# Fitting a helical minibinder to PilI

How does a small protein cover a surface where oily side chains lie next to flexible, charged loops? Nonpolar groups benefit from being hidden from water, while charges are costly to bury without a partner. That was the problem posed by this site on PilI, a twitching motility protein from Gammaproteobacteria.

The target sequence: MSADLRALRGDPFEQLLALEARLRAARMDAAAGEAQSWTGLGFRLGQTWLVAPRDDVREVIPPPSTTRVPNARGWMRGLANVRGELLAIVDLPALLGLPQAEHQRMQRVLVLNSRRNPVGMLVDEVAGYRQFTPGEQRAEMATQAGPFTPFLLGAFVREGQPWLVFSLHKLVQDESFRSAAL

The starting binder, 67 residues long: SIQEELEEDARQAENPYLFFLGIFKALAREKERTGTKDPKFLTLLKMAKEQAEDHLEDFIDKARAAS

The two are predicted to dock like this:
Amino acid sequence: MSADLRALRGDPFEQLLALEARLRAARMDAAAGEAQSWTGLGFRLGQTWLVAPRDDVREVIPPPSTTRVPNARGWMRGLANVRGELLAIVDLPALLGLPQAEHQRMQRVLVLNSRRNPVGMLVDEVAGYRQFTPGEQRAEMATQAGPFTPFLLGAFVREGQPWLVFSLHKLVQDESFRSAAL
Amino acid sequence: SIQEELEEDARQAENPYLFFLGIFKALAREKERTGTKDPKFLTLLKMAKEQAEDHLEDFIDKARAAS
């Protein structure tokens, strides 16, 4: 933080003007170079690579053993007691109508970053954190992405590889979660 | 619009309650049907009940604040 910004802190109007000037300069610098990046957790569903916003995922765990919920939807894998806490495990490929994984040993569970909604998302593979620049954005790819489309925030392309930005929070807020058990 | 967003937020506030209530009801019915005494199952039933009750209390508190 520069000393110039500290000098402006006492006047709210001048602080607003200084903020607006910094934002304008950042937009100009982004057009000239790569000043900002976006970070997400990479994962795979079927043949599609996606990234969840960094803050959507609390942790990544191996798939725990589950107890099935009777008469639940097919995508409801079951319940797990993980370190004394309830976790509802959702088979995300199944929820989205995708084929079952060929290599189950690569599967992981993405635990949603929500204290009130202890849900884990079973995914086919995790690739770790990925960073993208504004120049890598390809928002048009998020508008015709089949079953993923309702949950997408955007997309990136790097070295010919698409990465769809998938909101786990939008997923659990979807109407499909209202009736997990029939 | 702001109004459309508020209406969607209200609908989504019910999702966690209905989700965990459904899970609790399914486990409770299975316990009644089988008479199971499996400690693993009973622990999950208790945890599902507590999760659903926590969401119900939040719903009640919001309803009182709105009245």

The binder faced PilI with two helices. Each mutant was made from the best design so far, the incumbent, and compared with it. All structures and binding changes were computed, not measured in a lab.

## Around the target's Leu79 and Pro70

The first mutant was Leu44Pro, in the binder's second helix, where the leucine rested against the target's Thr67 and Leu79. Predicted affinity worsened. The mutant could not be placed on PilI with confidence. Proline lacks the backbone NH that helices use for hydrogen bonding and has less reach than leucine, so it may have harmed both the helix and its packing.

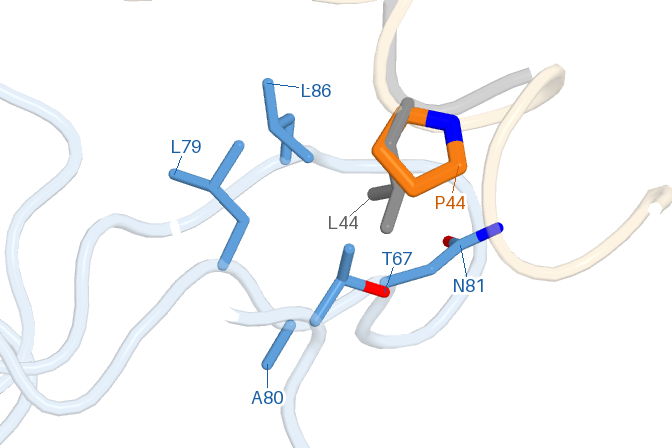
Leu44Pro, with the old side chain in gray, the new one in orange, and target residues including Thr67 and Leu79 in blue. Dashes in these pictures mark polar contacts in a single prediction; the discussion ignores those that don't recur across predictions.

Ala26Gln changed a first-helix residue that only grazed the target's Val69, Pro70 and Ala181. The computed verdict was a probable loss. No dependable binding mode emerged. One possibility is that a polar amide was poorly suited to those nonpolar neighbors.

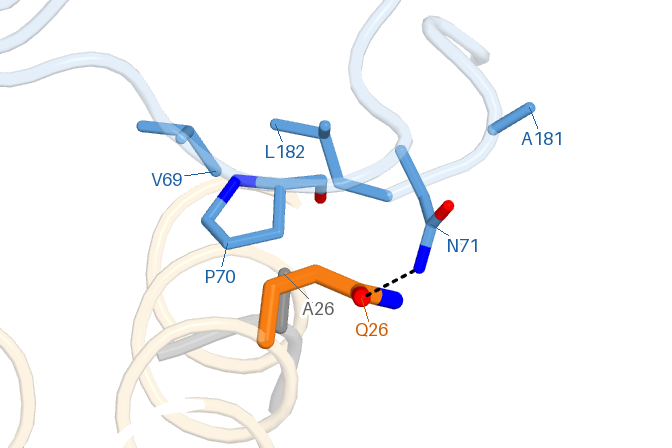
Ala26Gln near the target's Val69, Pro70 and Ala181.

## The patch around the target's Phe177

Phe19Ile replaced a ring on the first helix that lay against the target's Trp75, Ala88, Phe177 and Ala180. With this swap, modelled binding got worse, and the binder's position became uncertain. Isoleucine is also hydrophobic, which suggested that the ring's size or flat shape mattered too.

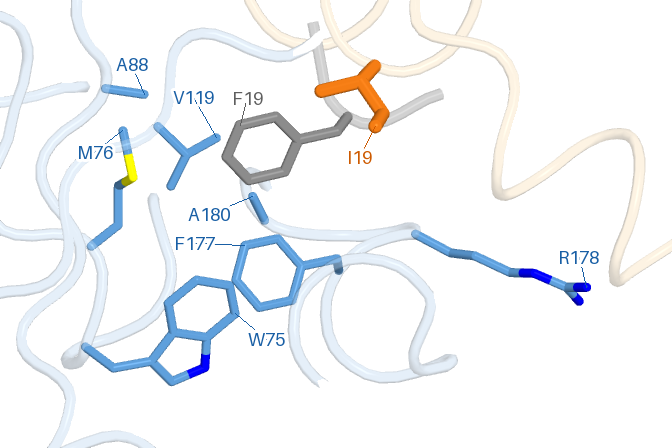
Phe19Ile, laid onto the earlier design's pose, with the target's Trp75, Ala88, Phe177 and Ala180.

Phe19Arg offered the same four target residues a long, positively charged side chain. Predicted affinity fell, and there was no trustworthy complex to inspect. Arginine has ample reach, but drawing its charge out of water and into a nonpolar patch was probably expensive.

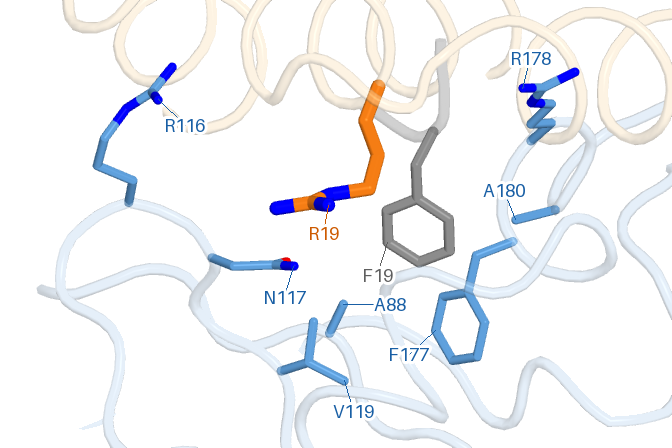
Phe19Arg, laid onto the earlier design's pose, with the target's Ala88, Val119, Phe177 and Arg178.

Phe19Val put a small, branched side chain where the ring had met that patch. The computed verdict was a loss, again without a well-defined bound position. Valine was likely too short to span the surface that phenylalanine had covered. The starting design remained the incumbent.

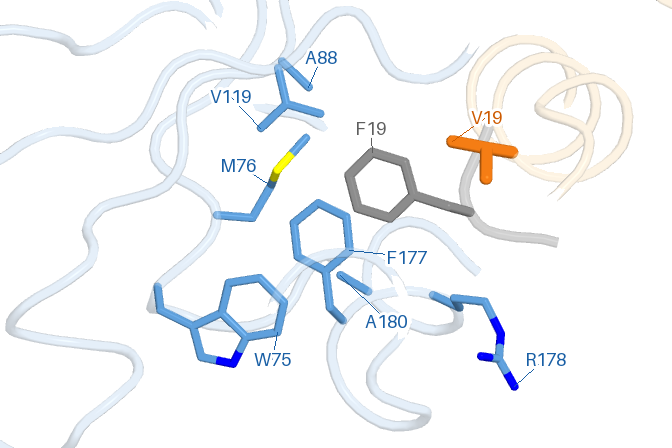
Phe19Val among the target's Trp75, Ala88, Phe177 and Ala180.

## Along the binder's first helix

Pro16Ala replaced a proline that made only glancing contact with the target's Asn117. Here, predicted binding got far better, and the mutant became the incumbent.

The new alanine sat against the target's Arg116, which also gained a salt bridge from the binder's Asp9. Meanwhile, the binder's Phe19 lost its contact with the target's Trp75, as did the binder's Gln51 with the target's Pro118. Alanine favors helices and restores the backbone NH that proline lacks, so it may have let this stretch form a more regular helix that presented Asp9 to the arginine.

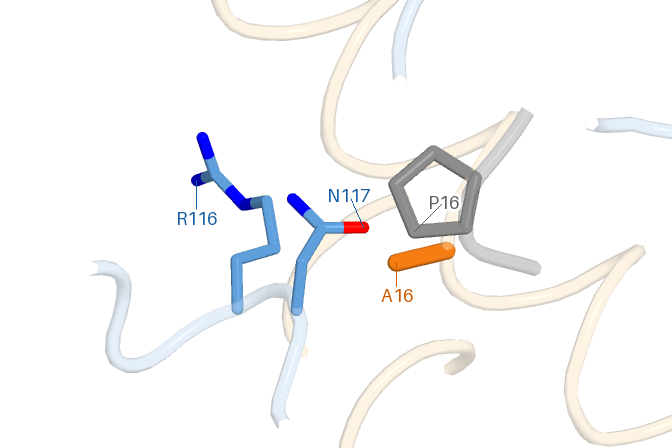
Pro16Ala beside the target's Arg116 and Asn117.

With Ala16 carried forward, Phe19Leu revisited the ring, which now touched the target's Met76, Ala88, Phe177 and Ala180. Expected affinity worsened. Leucine merely brushed the target's Ala181 and Leu182, and binder hydrogen bonds to the target's Arg178 and Arg116 disappeared. Like the earlier swaps here, this pointed to a need for a broad aromatic side chain.

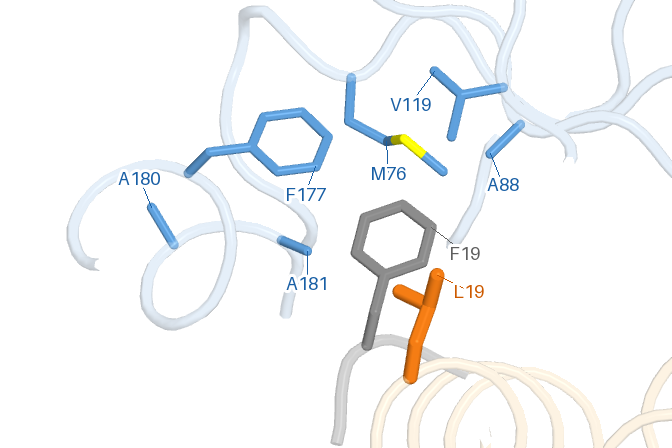
Phe19Leu with the target's Met76, Ala88, Phe177 and Ala180.

Leu27Ile rearranged a side chain in light contact with the target's Arg68, Val69, Pro70 and Leu79. The modelled verdict was a large loss. Isoleucine kept only a faint touch on Leu79, and farther along the helix the binder's Gln12 and Asn15 let go of the target's Gln173 and Arg178. Isoleucine branches next to the backbone, which suits a helix less well and may have shifted how this one lay on PilI.

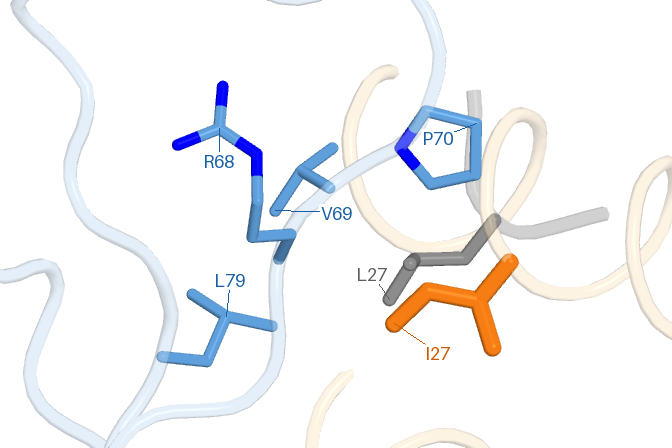
Leu27Ile facing the target's Arg68, Val69, Pro70 and Leu79.

## The second helix, opposite the target's Arg116 and Leu86

Asp58Glu lengthened an acidic side chain that formed a salt bridge with the target's Arg116. In this case, predicted binding stayed about where it was, and the aspartate was kept. Glutamate reached both Arg115 and Arg116 on the target, but first-helix contacts with the target's Gln173, Arg178 and Ala180 were lost. The changes may have cancelled out, or the extra bridge may have been worth little, as is common for charges exposed to water.

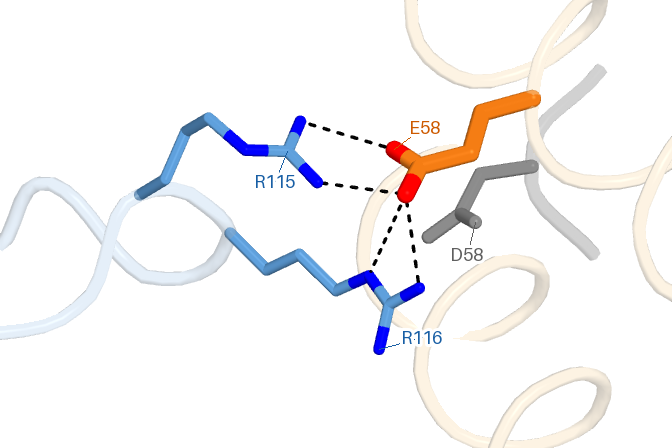
Asp58Glu with the target's Arg115 and Arg116.

Ala48Ser added a hydroxyl to a residue that scarcely reached the target's Leu86. Predicted affinity improved, and Ser48 joined the incumbent. Serine touched Leu86 just as lightly, although the binder's Phe20 picked up a contact with the target's Ala88. A subtle repacking was possible, but the serine's own contacts did not explain the gain.

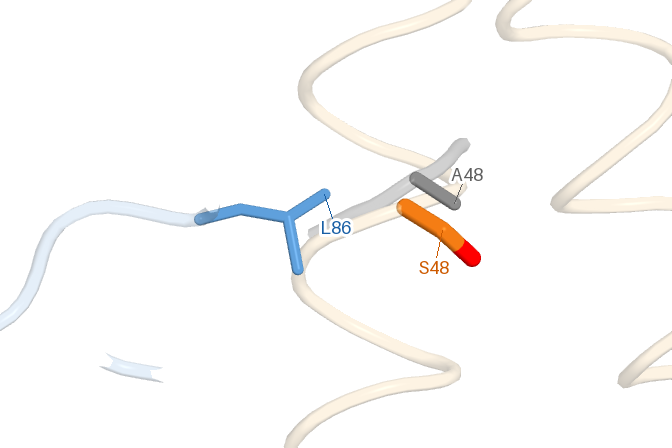
Ala48Ser next to the target's Leu86.

His55Leu replaced a histidine that leaned on the target's Arg116 and hydrogen-bonded to its backbone. The computed verdict was a gain, and Leu55 was carried forward with Ala16 and Ser48.

Leucine gave up the hydrogen bond but stayed against the arginine. The binder's Gln51 also regained the target's Pro118, and its Asn15 formed a hydrogen bond to the target's Gln173. Arginine has a hydrocarbon stem beneath its charged tip, and leucine may have suited that stem better than histidine did.

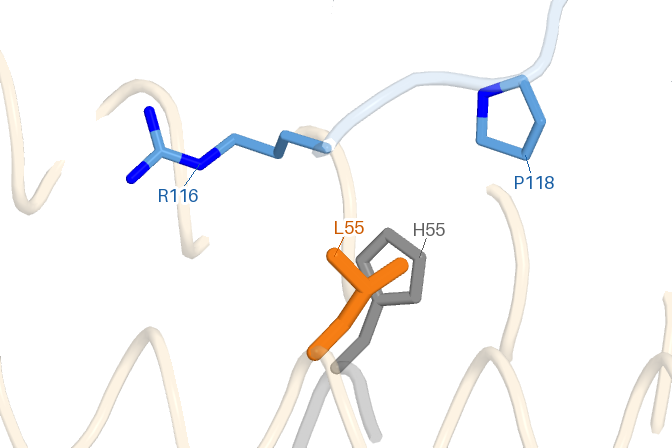
His55Leu with the target's Arg116 and Pro118.

## The target's Val69 loop and Leu86 strand

Ala26Leu enlarged the binder residue that now just skimmed the target's Val69 and Pro70. Expected affinity was maintained, and the alanine stayed. Leucine made contact with the target's Val69, Asn71, Ala72 and Ala181, so there was room for it, yet the added packing brought no clear benefit. This hinted that glutamine's probable loss here had more to do with polarity than size.

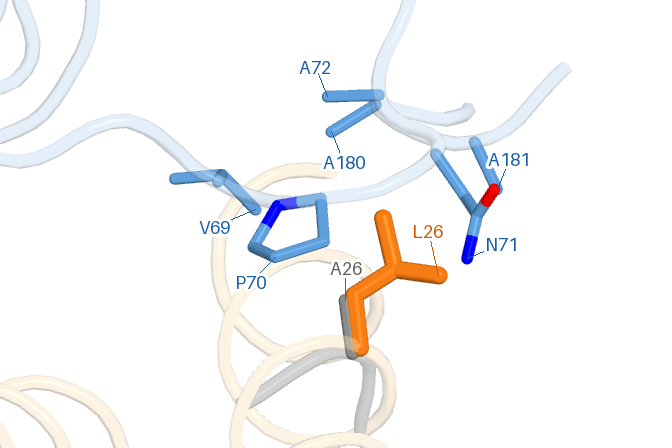
Ala26Leu near the target's Val69, Asn71, Ala72 and Ala181.

Ser48Phe introduced a ring where serine had lightly touched the target's Leu86. The predicted verdict was a heavy loss. The ring pressed against the target's Leu79 and Leu86, while the binder's own Phe20 lost its hold on the target's Leu86 and Ala88. The newcomer probably crowded Phe20 out of place, which the smaller alanine and serine had not done.

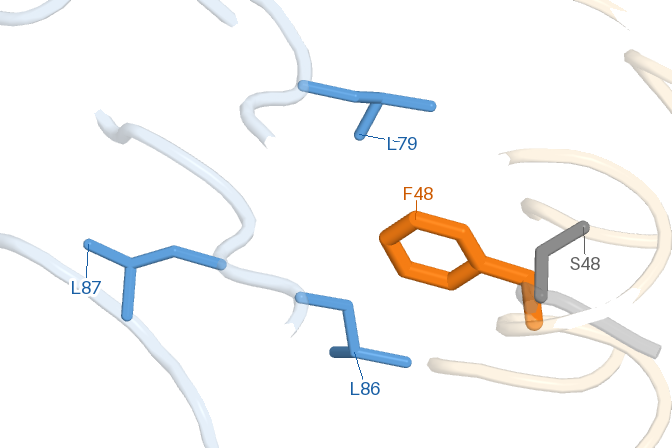
Ser48Phe with the target's Leu79, Leu86 and Leu87.

Met47Phe changed a second-helix residue lying across the target's Asn81, Glu85 and Leu86. When it came to this swap, modelled binding stayed about the same, and methionine was retained. The ring kept the contacts with Glu85 and Leu86 and traded Asn81 for the target's Gly84. Either large nonpolar side chain seemed able to cover this surface.

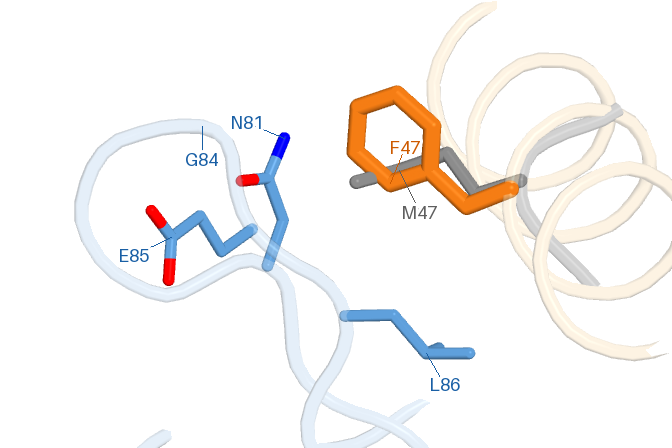
Met47Phe beside the target's Asn81, Gly84, Glu85 and Leu86.

## Toward the target's C-terminus

Asn15Arg replaced a first-helix amide that hydrogen-bonded to the target's Gln173 and Arg178. Predicted affinity held roughly steady, and the incumbent was unchanged. Arginine lay along Gln173 and bonded to its backbone, without the link to Arg178. One set of polar contacts apparently stood in for another.

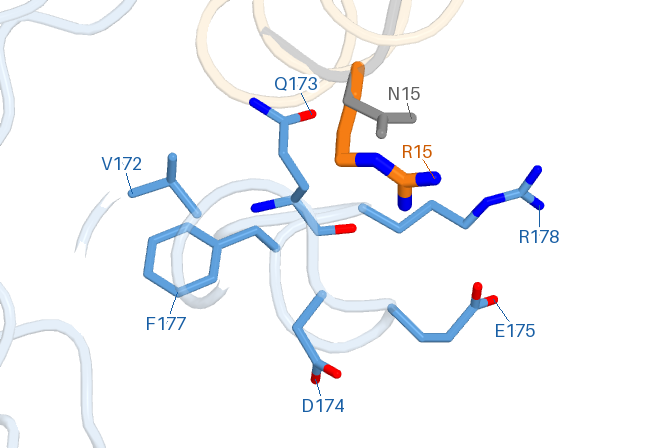
Asn15Arg with the target's Gln173, Asp174 and Arg178.

Gly22Ile added a side chain where the first helix passed the target's Ala181 with minimal contact. The computed verdict was a large loss, and no reliable bound arrangement was found. Glycine is usually a poor helix former, but here its lack of a side chain may have allowed a close approach that isoleucine blocked.

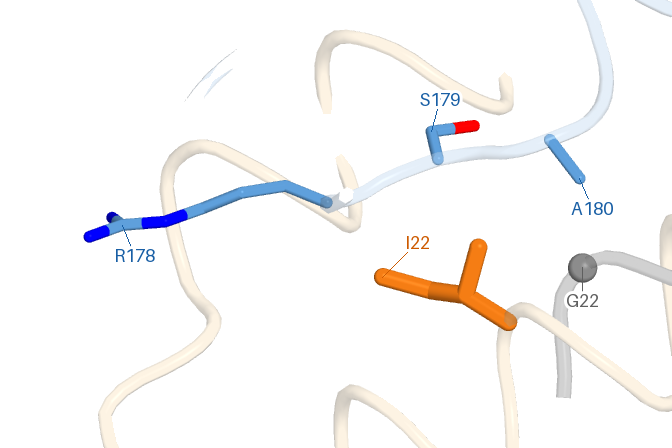
Gly22Ile, laid onto the earlier design's pose, with the target's Arg178, Ser179 and Ala180.

## Back at the target's Thr67 and Leu79

Leu44Asn put an amide of similar size in place of the leucine resting on the target's Thr67 and Leu79. With this swap, predicted binding got far worse, leaving the binder without a convincing placement. Together with the proline mutant, it suggested that this position needed a side chain that was both hydrophobic and comfortable in a helix.

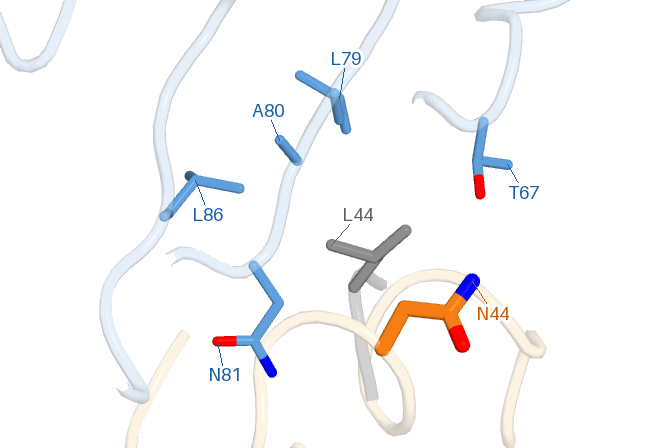
Leu44Asn with the target's Thr67, Leu79 and Asn81.

## What PilI asked of a binder

The best design overall was Pro16Ala/Ala48Ser/His55Leu. It was predicted to bind far better than the start, with a confidently modelled interface.

Its sequence: SIQEELEEDARQAENAYLFFLGIFKALAREKERTGTKDPKFLTLLKMSKEQAEDLLEDFIDKARAAS

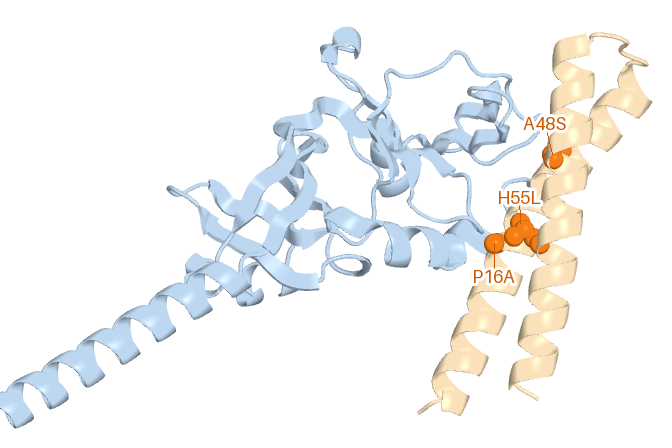
The whole final complex, with PilI in pale blue, the binder in pale orange, and the side chains that differ from the start as orange spheres.

The predictions favored a hydrophobic center with a specific shape. The binder's Phe19 covered the target's Ala88, Phe177 and Ala180, and none of its replacements matched it. Leucines at binder positions 27 and 44 met the target's Leu79. The binder's Phe20 and Ile23 also packed into this center, though neither was swapped.

Around the target's Arg116, the favored arrangement combined nonpolar packing from the binder's Ala16 and Leu55 with salt bridges from its Asp9 and Asp58. Small residues were preferred at binder positions 22 and 48, namely glycine and serine. Other positions were more forgiving: 15 accepted arginine, 26 leucine, 47 phenylalanine and 58 glutamate, each without a clear predicted gain.

The predictions argued against proline at binder positions 16 and 44, a smaller or charged residue at 19, isoleucine at 27, a polar amide at 44 and probably at 26, and bulk at 22 or 48. On this target, a residue that made little contact did not necessarily mark a space worth filling.